Engineer: The target is a nucleotidyltransferase from Methanomicrobiales: MVGPRTVQEHKRRLESELQVFVDHWSRDPSIKKIILFGSVARGDVHRSSDLDLIIIQETDKKFLSRLEPFYRDARIAMDILVYTPEEFAAMMEGVFLKNALRDGVVIYEAGTGKRRKQMAETSGA

The starting nanobody, numbered sequentially along its chain, is: EVQLVESGGGLVQAGESLRLSCAASGSDFSYHYTGWYRQPPGKQREGVAAIFASGRTQYAESVKGRFAISKANAKNTVYLQMNSLRPEDTAVYYCKVRGGSASYWGQGTQVTVSS

Predicted complex (target, then binder):
Amino acid sequence: MVGPRTVQEHKRRLESELQVFVDHWSRDPSIKKIILFGSVARGDVHRSSDLDLIIIQETDKKFLSRLEPFYRDARIAMDILVYTPEEFAAMMEGVFLKNALRDGVVIYEAGTGKRRKQMAETSGA
Amino acid sequence: EVQLVESGGGLVQAGESLRLSCAASGSDFSYHYTGWYRQPPGKQREGVAAIFASGRTQYAESVKGRFAISKANAKNTVYLQMNSLRPEDTAVYYCKVRGGSASYWGQGTQVTVSS
Repeated sequence: MVGPRTVQEHKRRLESELQVFVDHWSRDPSIKKIILFGSVARGDVHRSSDLDLIIIQETDKKFLSRLEPFYRDARIAMDILVYTPEEFAAMMEGVFLKNALRDGVVIYEAGTGKRRKQMAETSGA
Repeated sequence: EVQLVESGGGLVQAGESLRLSCAASGSDFSYHYTGWYRQPPGKQREGVAAIFASGRTQYAESVKGRFAISKANAKNTVYLQMNSLRPEDTAVYYCKVRGGSASYWGQGTQVTVSS
């Protein structure tokens, strides 16, 4: 994969891929929430930044089987963590999730009828 | 093209340890994660552990605290340290690299844990 030439070019690629990802997966009723975290969520985009995502999904799939569908059409580096709602609640005590959620942005939540704080919507301001 | 070669499998007794290696060779590529999967006799292949490009790791609940995944970037190699092995860990272990648009699999290495 050819890397981006500028930080701004890379930011546009991240925003575009994130919007495509959310548009696709928000249509799947098993997806309850998508949270953006890491440097992109903090607005601290670098040329090496990837998309760091936490996905809350109702699923009976085991561990790595959950990841496969999310990478099928990925055109940019993604670090994806998938939890069931029950697992997510239980793991909120962990240092990693606590830190990730501190700066995390909920970009999709089922049942609200709205997408919240999408990177594309907020970056346009 | 990426080729993956697993090594380090074998026959061990319950409670012992093994270290599996997954050496990657071939063309330059970017990838999302390297994972270890296993296929127990008569069962479907299941994910065991993954390490992401960031260095972040994830584990199946059945192996947490016993297995550790790591990478040596200078050697283009990912390891699975398997401690406190149990008979139910018996399986063919496969390495997988999840690249940009494709996955690459190794041929597998047999791990057999006798009681």

Analyst: Every structure and outcome here is a prediction, with no measured affinity behind it.

Engineer: The first candidate is Y33I. The binder's Y33, in CDR1, rests against the target's helical residues L67 and Y71. What does isoleucine do?

Analyst: It ranks far worse than the starting design, which remains our baseline. No reliable pose emerges, so there are no new contacts to describe. Isoleucine is hydrophobic but shorter and branched near the backbone, and probably cannot cover the helix as the ring does.

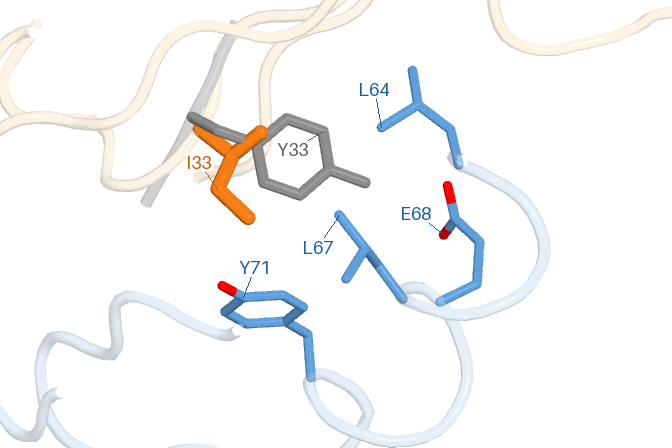
Y33I laid onto the baseline pose near target L67, E68 and Y71, with the old side chain gray, the new one orange and target residues blue. Each close-up shows one of several predicted models, with close polar atoms joined by dashes; the text goes by what most predictions agree on, which may be fewer bonds.

Engineer: And H32K? This CDR1 histidine touches the target's Y71, A77 and M78, and hydrogen bonds to the M78 backbone.

Analyst: That scores below the baseline. Lysine still meets Y71 and A77, but bonds to the I76 backbone instead. Binder Y33 and A50 lose contact with the helix, and binder Q58 loses its backbone bond to target I80. Giving up M78 may unsettle the wider fit.

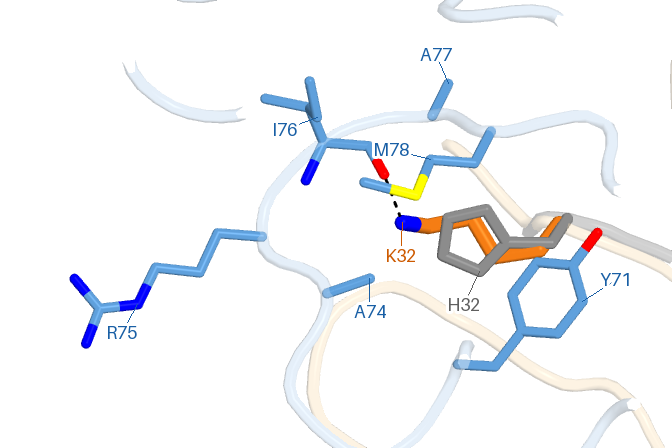
H32K beside target Y71, I76, A77 and M78.

Engineer: Next come R56I and R98D together. In CDR2, R56 touches target F37, L81 and F96 and forms a salt bridge with D79. In CDR3, R98 lies against target Y71 and bonds to its backbone.

Analyst: The pair underperforms in silico. I56 keeps only L81, and D98 touches Y71 without the bond, though binder E46 gains a salt bridge to target K62. Replacing positive charges with a neutral and an acidic residue may suit this acidic surface poorly, but neither mutation is isolated.

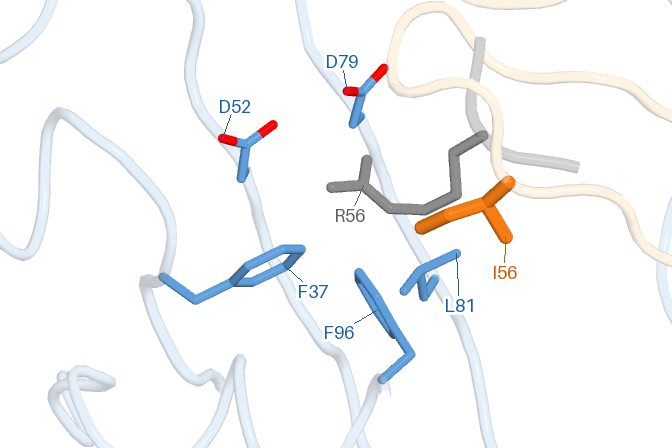
R56I near target F37, D79, L81 and F96.

Engineer: What about F52V with S103T? The binder's F52, in CDR2, sits against target D79 on a strand, while S103 in CDR3 only grazes target E68.

Analyst: This candidate ranks far lower. V52 still touches D79, and T103 brushes R72. Binder Y37 and R98 gain contacts, but binder H32, A50 and R56 lose target Y71, L64 and F37, respectively. Removing the ring may let the binder shift, although S103T could contribute.

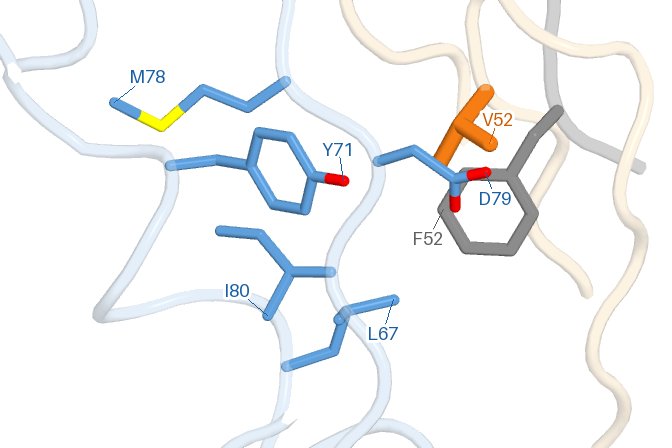
F52V among target L67, Y71 and D79.

Engineer: Suppose Y33V comes with Q58M. Y33 covers target L67 and Y71, and Q58, in CDR2, touches target F63 and L81 and bonds to the I80 backbone.

Analyst: The result is a much poorer predicted binder, with no dependable pose. Since Y33I alone has a similar effect, valine at 33 could be enough to explain it. That leaves methionine at 58 unjudged.

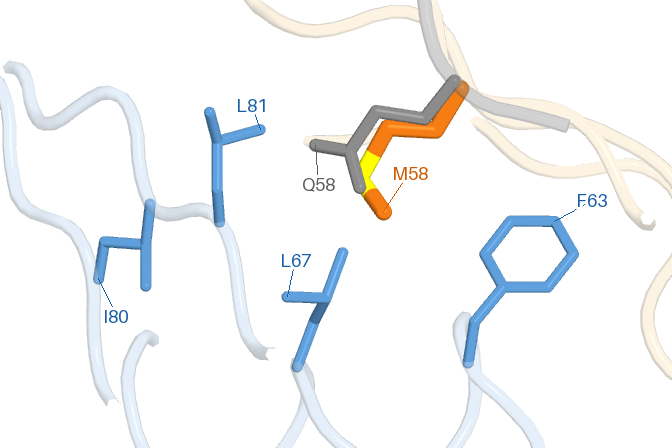
Q58M near target F63, I80 and L81.

Engineer: How do F52Q and S54T fare? Both CDR2 residues meet target D79, the phenylalanine by packing and the serine through a hydrogen bond.

Analyst: They score far below the baseline, and the binder cannot be placed with confidence. Glutamine trades a flat hydrophobic ring for a flexible polar chain, and threonine adds a methyl beside the hydroxyl. Either might disturb the fit along the strand.

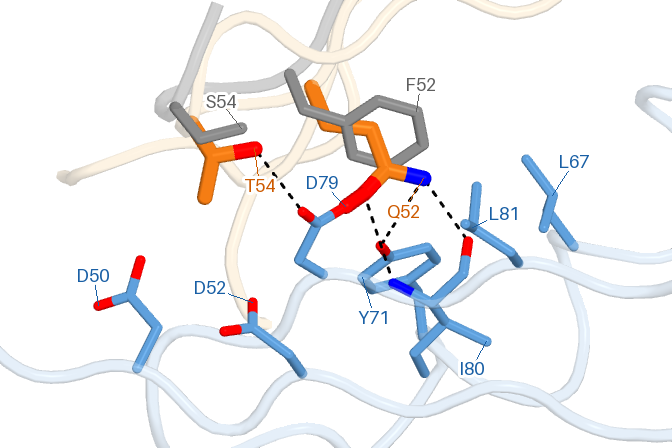
F52Q and S54T around target L67, D79 and L81.

Engineer: Take R56H alone. The arginine has its salt bridge to target D79 and also touches F37, L81 and F96.

Analyst: It ranks about level, so the baseline stays. Histidine touches only target F96, and binder Q58 loses its bond to I80. However, binder F52 picks up L81 and the backbone of binder S54 bonds to D79. These gains may compensate, and the salt bridge appears dispensable here.

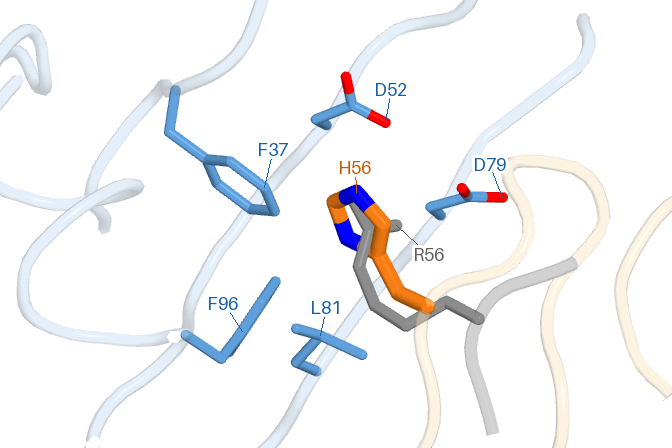
R56H beside target F37, D79, L81 and F96.

Engineer: Now Y33D with F52Y, changing the ring on target L67 and Y71 and the ring on target D79.

Analyst: That ranks far worse and yields no trustworthy pose. Aspartate would put a negative charge against a hydrophobic patch and near target E68, a plausible cause. The extra hydroxyl at 52 cannot be judged separately.

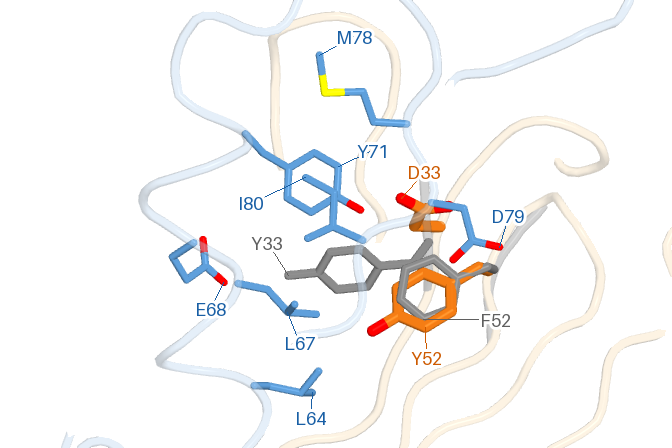
Y33D and F52Y laid onto the baseline pose near target L67, E68, Y71 and D79.

Engineer: What happens with H32V, replacing the histidine that touches target Y71, A77 and M78 and bonds to the M78 backbone?

Analyst: It underperforms by a wide margin in silico. Valine retains only Y71, and binder R98 loses its bond to the Y71 backbone. Valine's side chain cannot hydrogen bond, which suggests that this stretch of target backbone needs a polar partner.

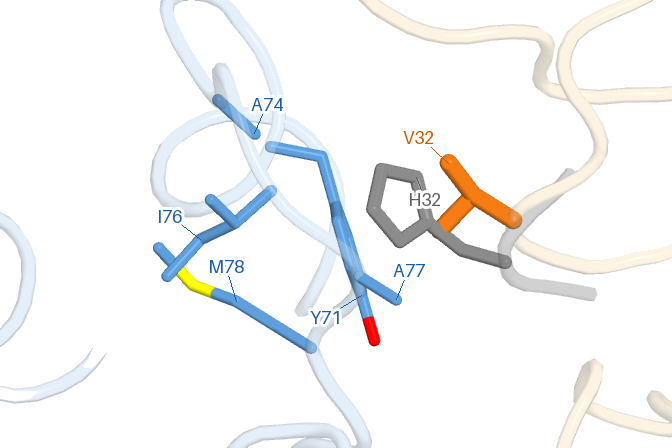
H32V near target Y71, A77 and M78.

Engineer: Consider Y33R and Y59F. Y33 lies on target L67 and Y71, whereas Y59, in CDR2, only skims target F63.

Analyst: This candidate scores far lower, without a credible pose. Y59F alters a marginal contact, so I suspect Y33R, though it is not isolated. Arginine has length, but may be a poor substitute for an aromatic ring on this helix.

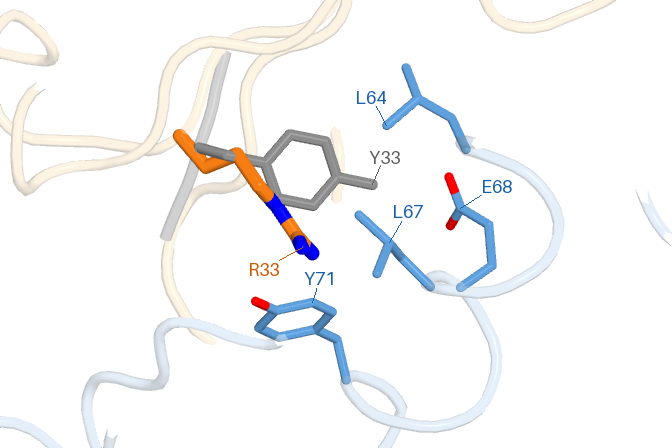
Y33R laid onto the baseline pose beside target L67, E68 and Y71.

Engineer: And H32Q? Again the histidine starts out against target Y71, A77 and M78, bonded to the M78 backbone.

Analyst: Glutamine ranks better, and H32Q joins the baseline. It keeps the Y71 contact and bonds to the backbones of both I76 and M78, although its packing with A77 and M78 goes. An amide can donate and accept hydrogen bonds, which probably lets it bridge this loop and strand as neither lysine nor valine does.

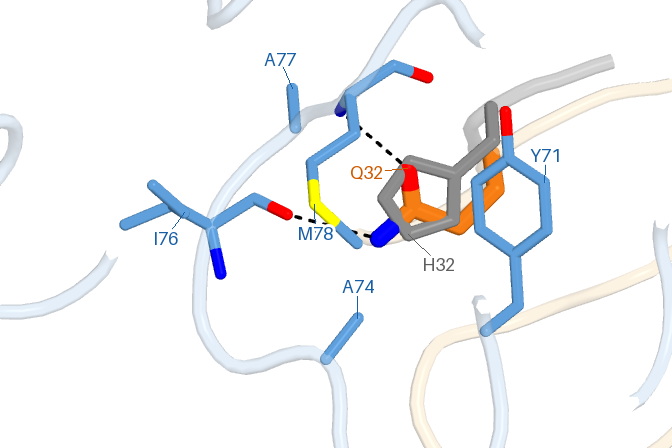
H32Q beside target Y71, I76, A77 and M78.

Engineer: On that baseline, we have Y33L with S54R. Y33 now touches target Y71 and hydrogen bonds to E68, and S54 bonds to target D79.

Analyst: Together they rank far lower. L33 keeps only Y71, while R54 forms salt bridges with target D50, D52 and D79. Binder Y37 and K96 gain contacts with E68, but binder Q32 loses its M78 bond and R98 its E68 salt bridge. The new charge pairs may not offset losing the tyrosine, or the long arginine may itself shift the binder.

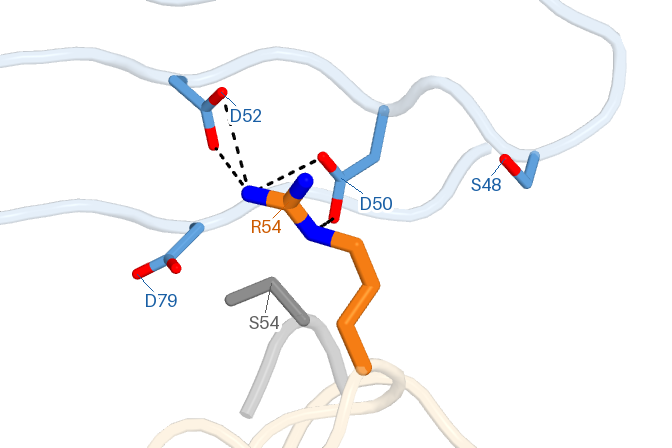
S54R among target D50, D52 and D79.

Engineer: What of Q58L with S101R? Q58 touches target F63 and L81 and bonds to the I80 backbone. S101, in CDR3, has no consistent contact.

Analyst: The pair outperforms the baseline in silico, and both mutations carry forward. Leucine keeps F63 and L81 without the backbone bond. Binder A60 gains F63, while R56 stops packing against D79. R101 finds no lasting partner. A nonpolar side chain plausibly suits this hydrophobic patch, but the credit cannot go to Q58L alone.

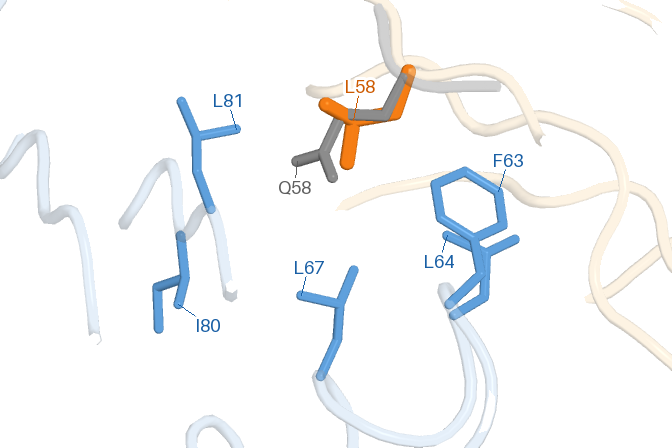
Q58L near target F63, I80 and L81.

Engineer: Then R98Q. At this point R98 lies against target E68 and Y71, with a salt bridge to E68 and a bond to the Y71 backbone.

Analyst: The ranking is essentially unchanged, and the baseline keeps arginine. Glutamine retains only the Y71 packing, and binder Y33 loses its bond to E68. Those polar links seem to add little net benefit, perhaps because water competes for them.

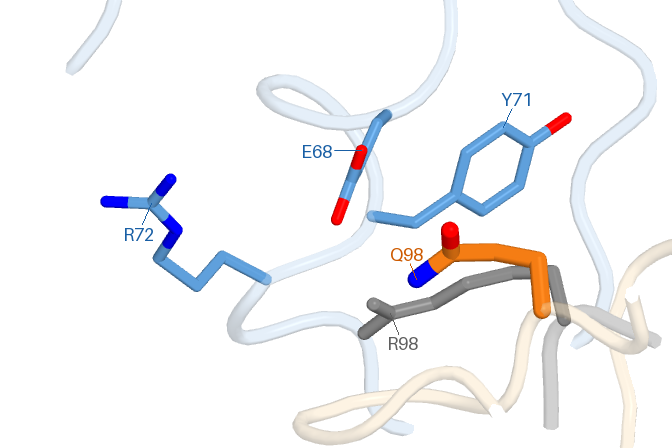
R98Q beside target E68, Y71 and R72.

Engineer: How about Q32A? The glutamine touches target Y71 and bonds to the I76 and M78 backbones.

Analyst: Alanine makes a far poorer predicted binder. It still touches Y71, but the backbone bonds are gone. As with valine, nonpolar contact alone seems insufficient here.

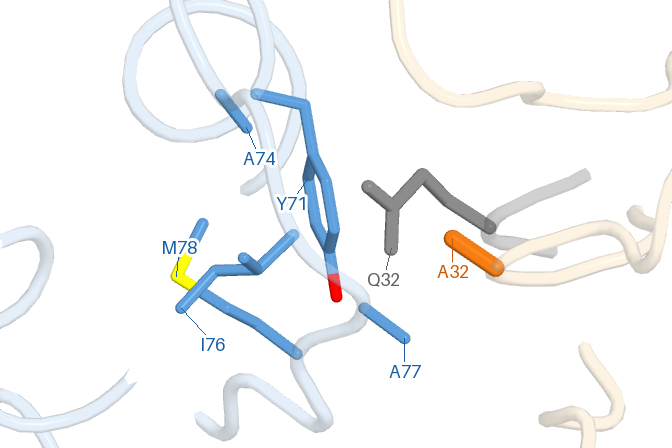
Q32A near target Y71, I76 and M78.

Engineer: Here are D28T and F52L together. Binder D28, in CDR1, has no persistent target contact, and binder F52 now touches both L67 and D79 on the target.

Analyst: This scores far below the baseline. T28 also stays clear of the target, and L52 keeps D79 but loses L67. Binder R56 loses a salt bridge to target D52, and R98 its bond to the Y71 backbone. Leucine may be too small to span helix and strand, though this candidate cannot separate the mutations.

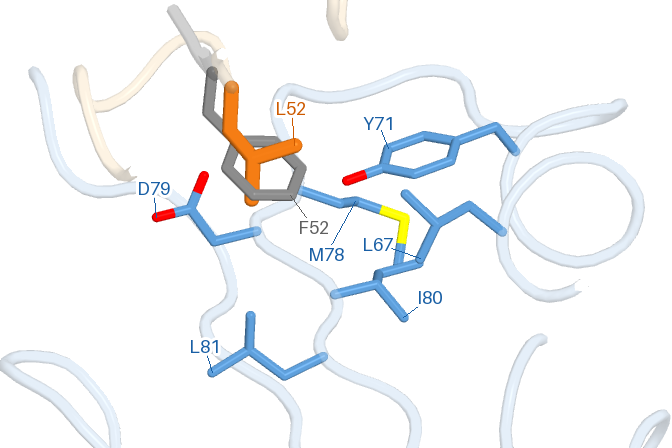
F52L among target L67, Y71 and D79.

Engineer: What does F52L do by itself, replacing that ring between target L67 and D79?

Analyst: It ranks worse, though less steeply than the pair. The L67 contact again disappears, as does the salt bridge from binder R56 to target D52. This supports a role for the ring in filling that space. It also suggests that D28T adds a cost, which no direct contact explains.

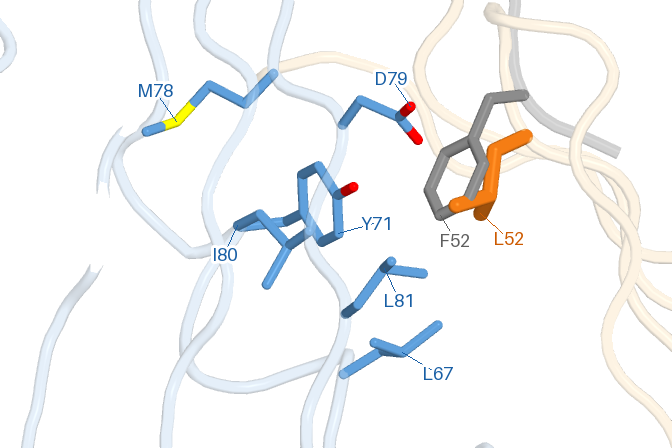
F52L alone near target L67, D79 and L81.

Engineer: And F52L with R98Q? That changes the ring on target L67 and D79, and the arginine on target E68 and Y71.

Analyst: The combination underperforms the baseline in silico. L52 touches just D79, and Q98 just Y71. Binder Y33 and S103 lose their bonds to E68, and R56 its bridge to target D52. Since R98Q alone is about neutral, F52L probably accounts for the drop.

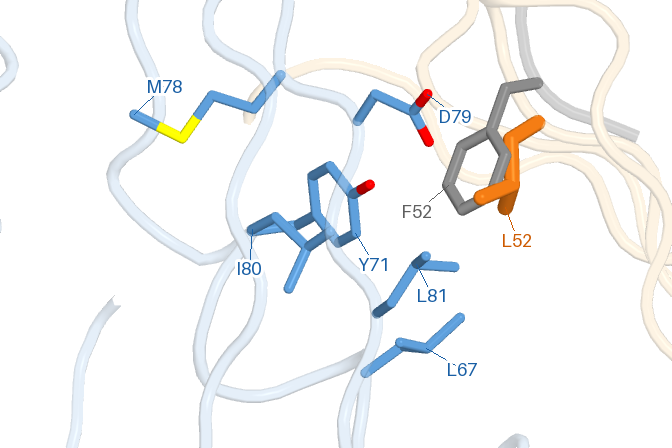
F52L, from the candidate with R98Q, beside target L67, Y71 and D79.

Engineer: What if F52L comes with Y31I? Binder Y31, in CDR1, makes no regular target contact, while F52 spans target L67 and D79.

Analyst: That also ranks lower. I31 gains no steady partner, L52 again misses L67, and binder R56 loses target F37 and D52. The outcome resembles F52L alone, so there is no sign that Y31I compensates.

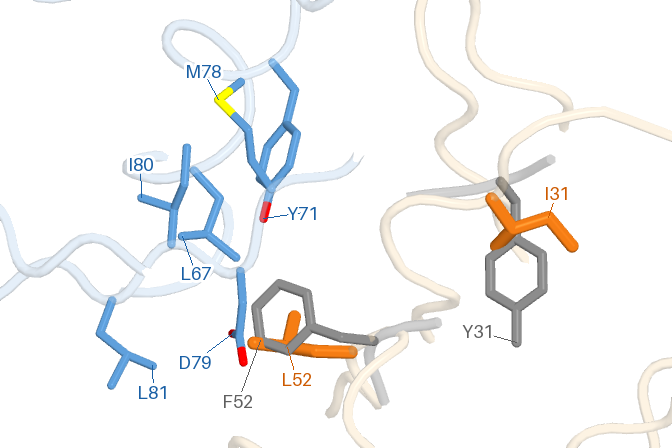
F52L and Y31I, shown with target L67, Y71 and D79.

Engineer: Which design comes out best overall?

Analyst: The baseline carrying H32Q, Q58L and S101R ranks above the start, with a moderately confident predicted interface. Its sequence is: EVQLVESGGGLVQAGESLRLSCAASGSDFSYQYTGWYRQPPGKQREGVAAIFASGRTLYAESVKGRFAISKANAKNTVYLQMNSLRPEDTAVYYCKVRGGRASYWGQGTQVTVSS

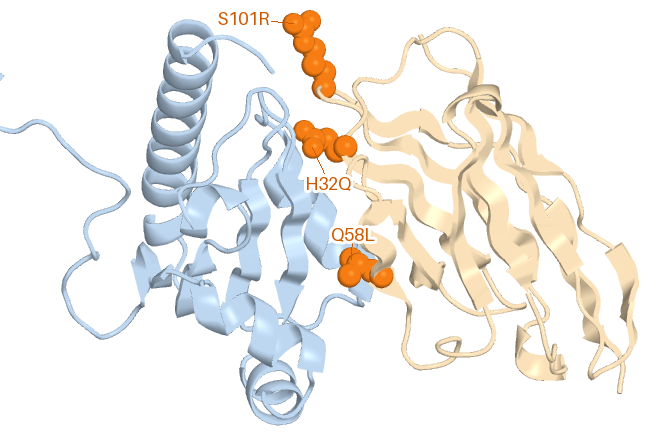
The final complex, with the target pale blue, the binder pale orange and side chains that differ from the start as orange spheres.

Engineer: So what does this target want from a binder?

Analyst: The predictions favor aromatic packing on its helix and hydrogen bonds to the nearby backbone. At binder position 32, they favor glutamine, which reaches target I76 and M78. At 33 they favor tyrosine, against target L67, Y71 and E68, and at 52 phenylalanine, spanning target L67 and D79.

Leucine at binder position 58 appears to suit target F63 and L81, though it is only seen alongside S101R. Binder Y37 and A50 cover target L64, S54 bonds to target D79, and K96 pairs with target E68, but none is tested alone. The binder's arginines at 56 and 98 look more negotiable, since histidine and glutamine, respectively, leave the ranking about level.

The predictions argue against lysine or small nonpolar residues at 32, and against giving up the ring at 33 or 52. They also warn against judging by salt bridges, since a candidate can gain them and still rank far lower.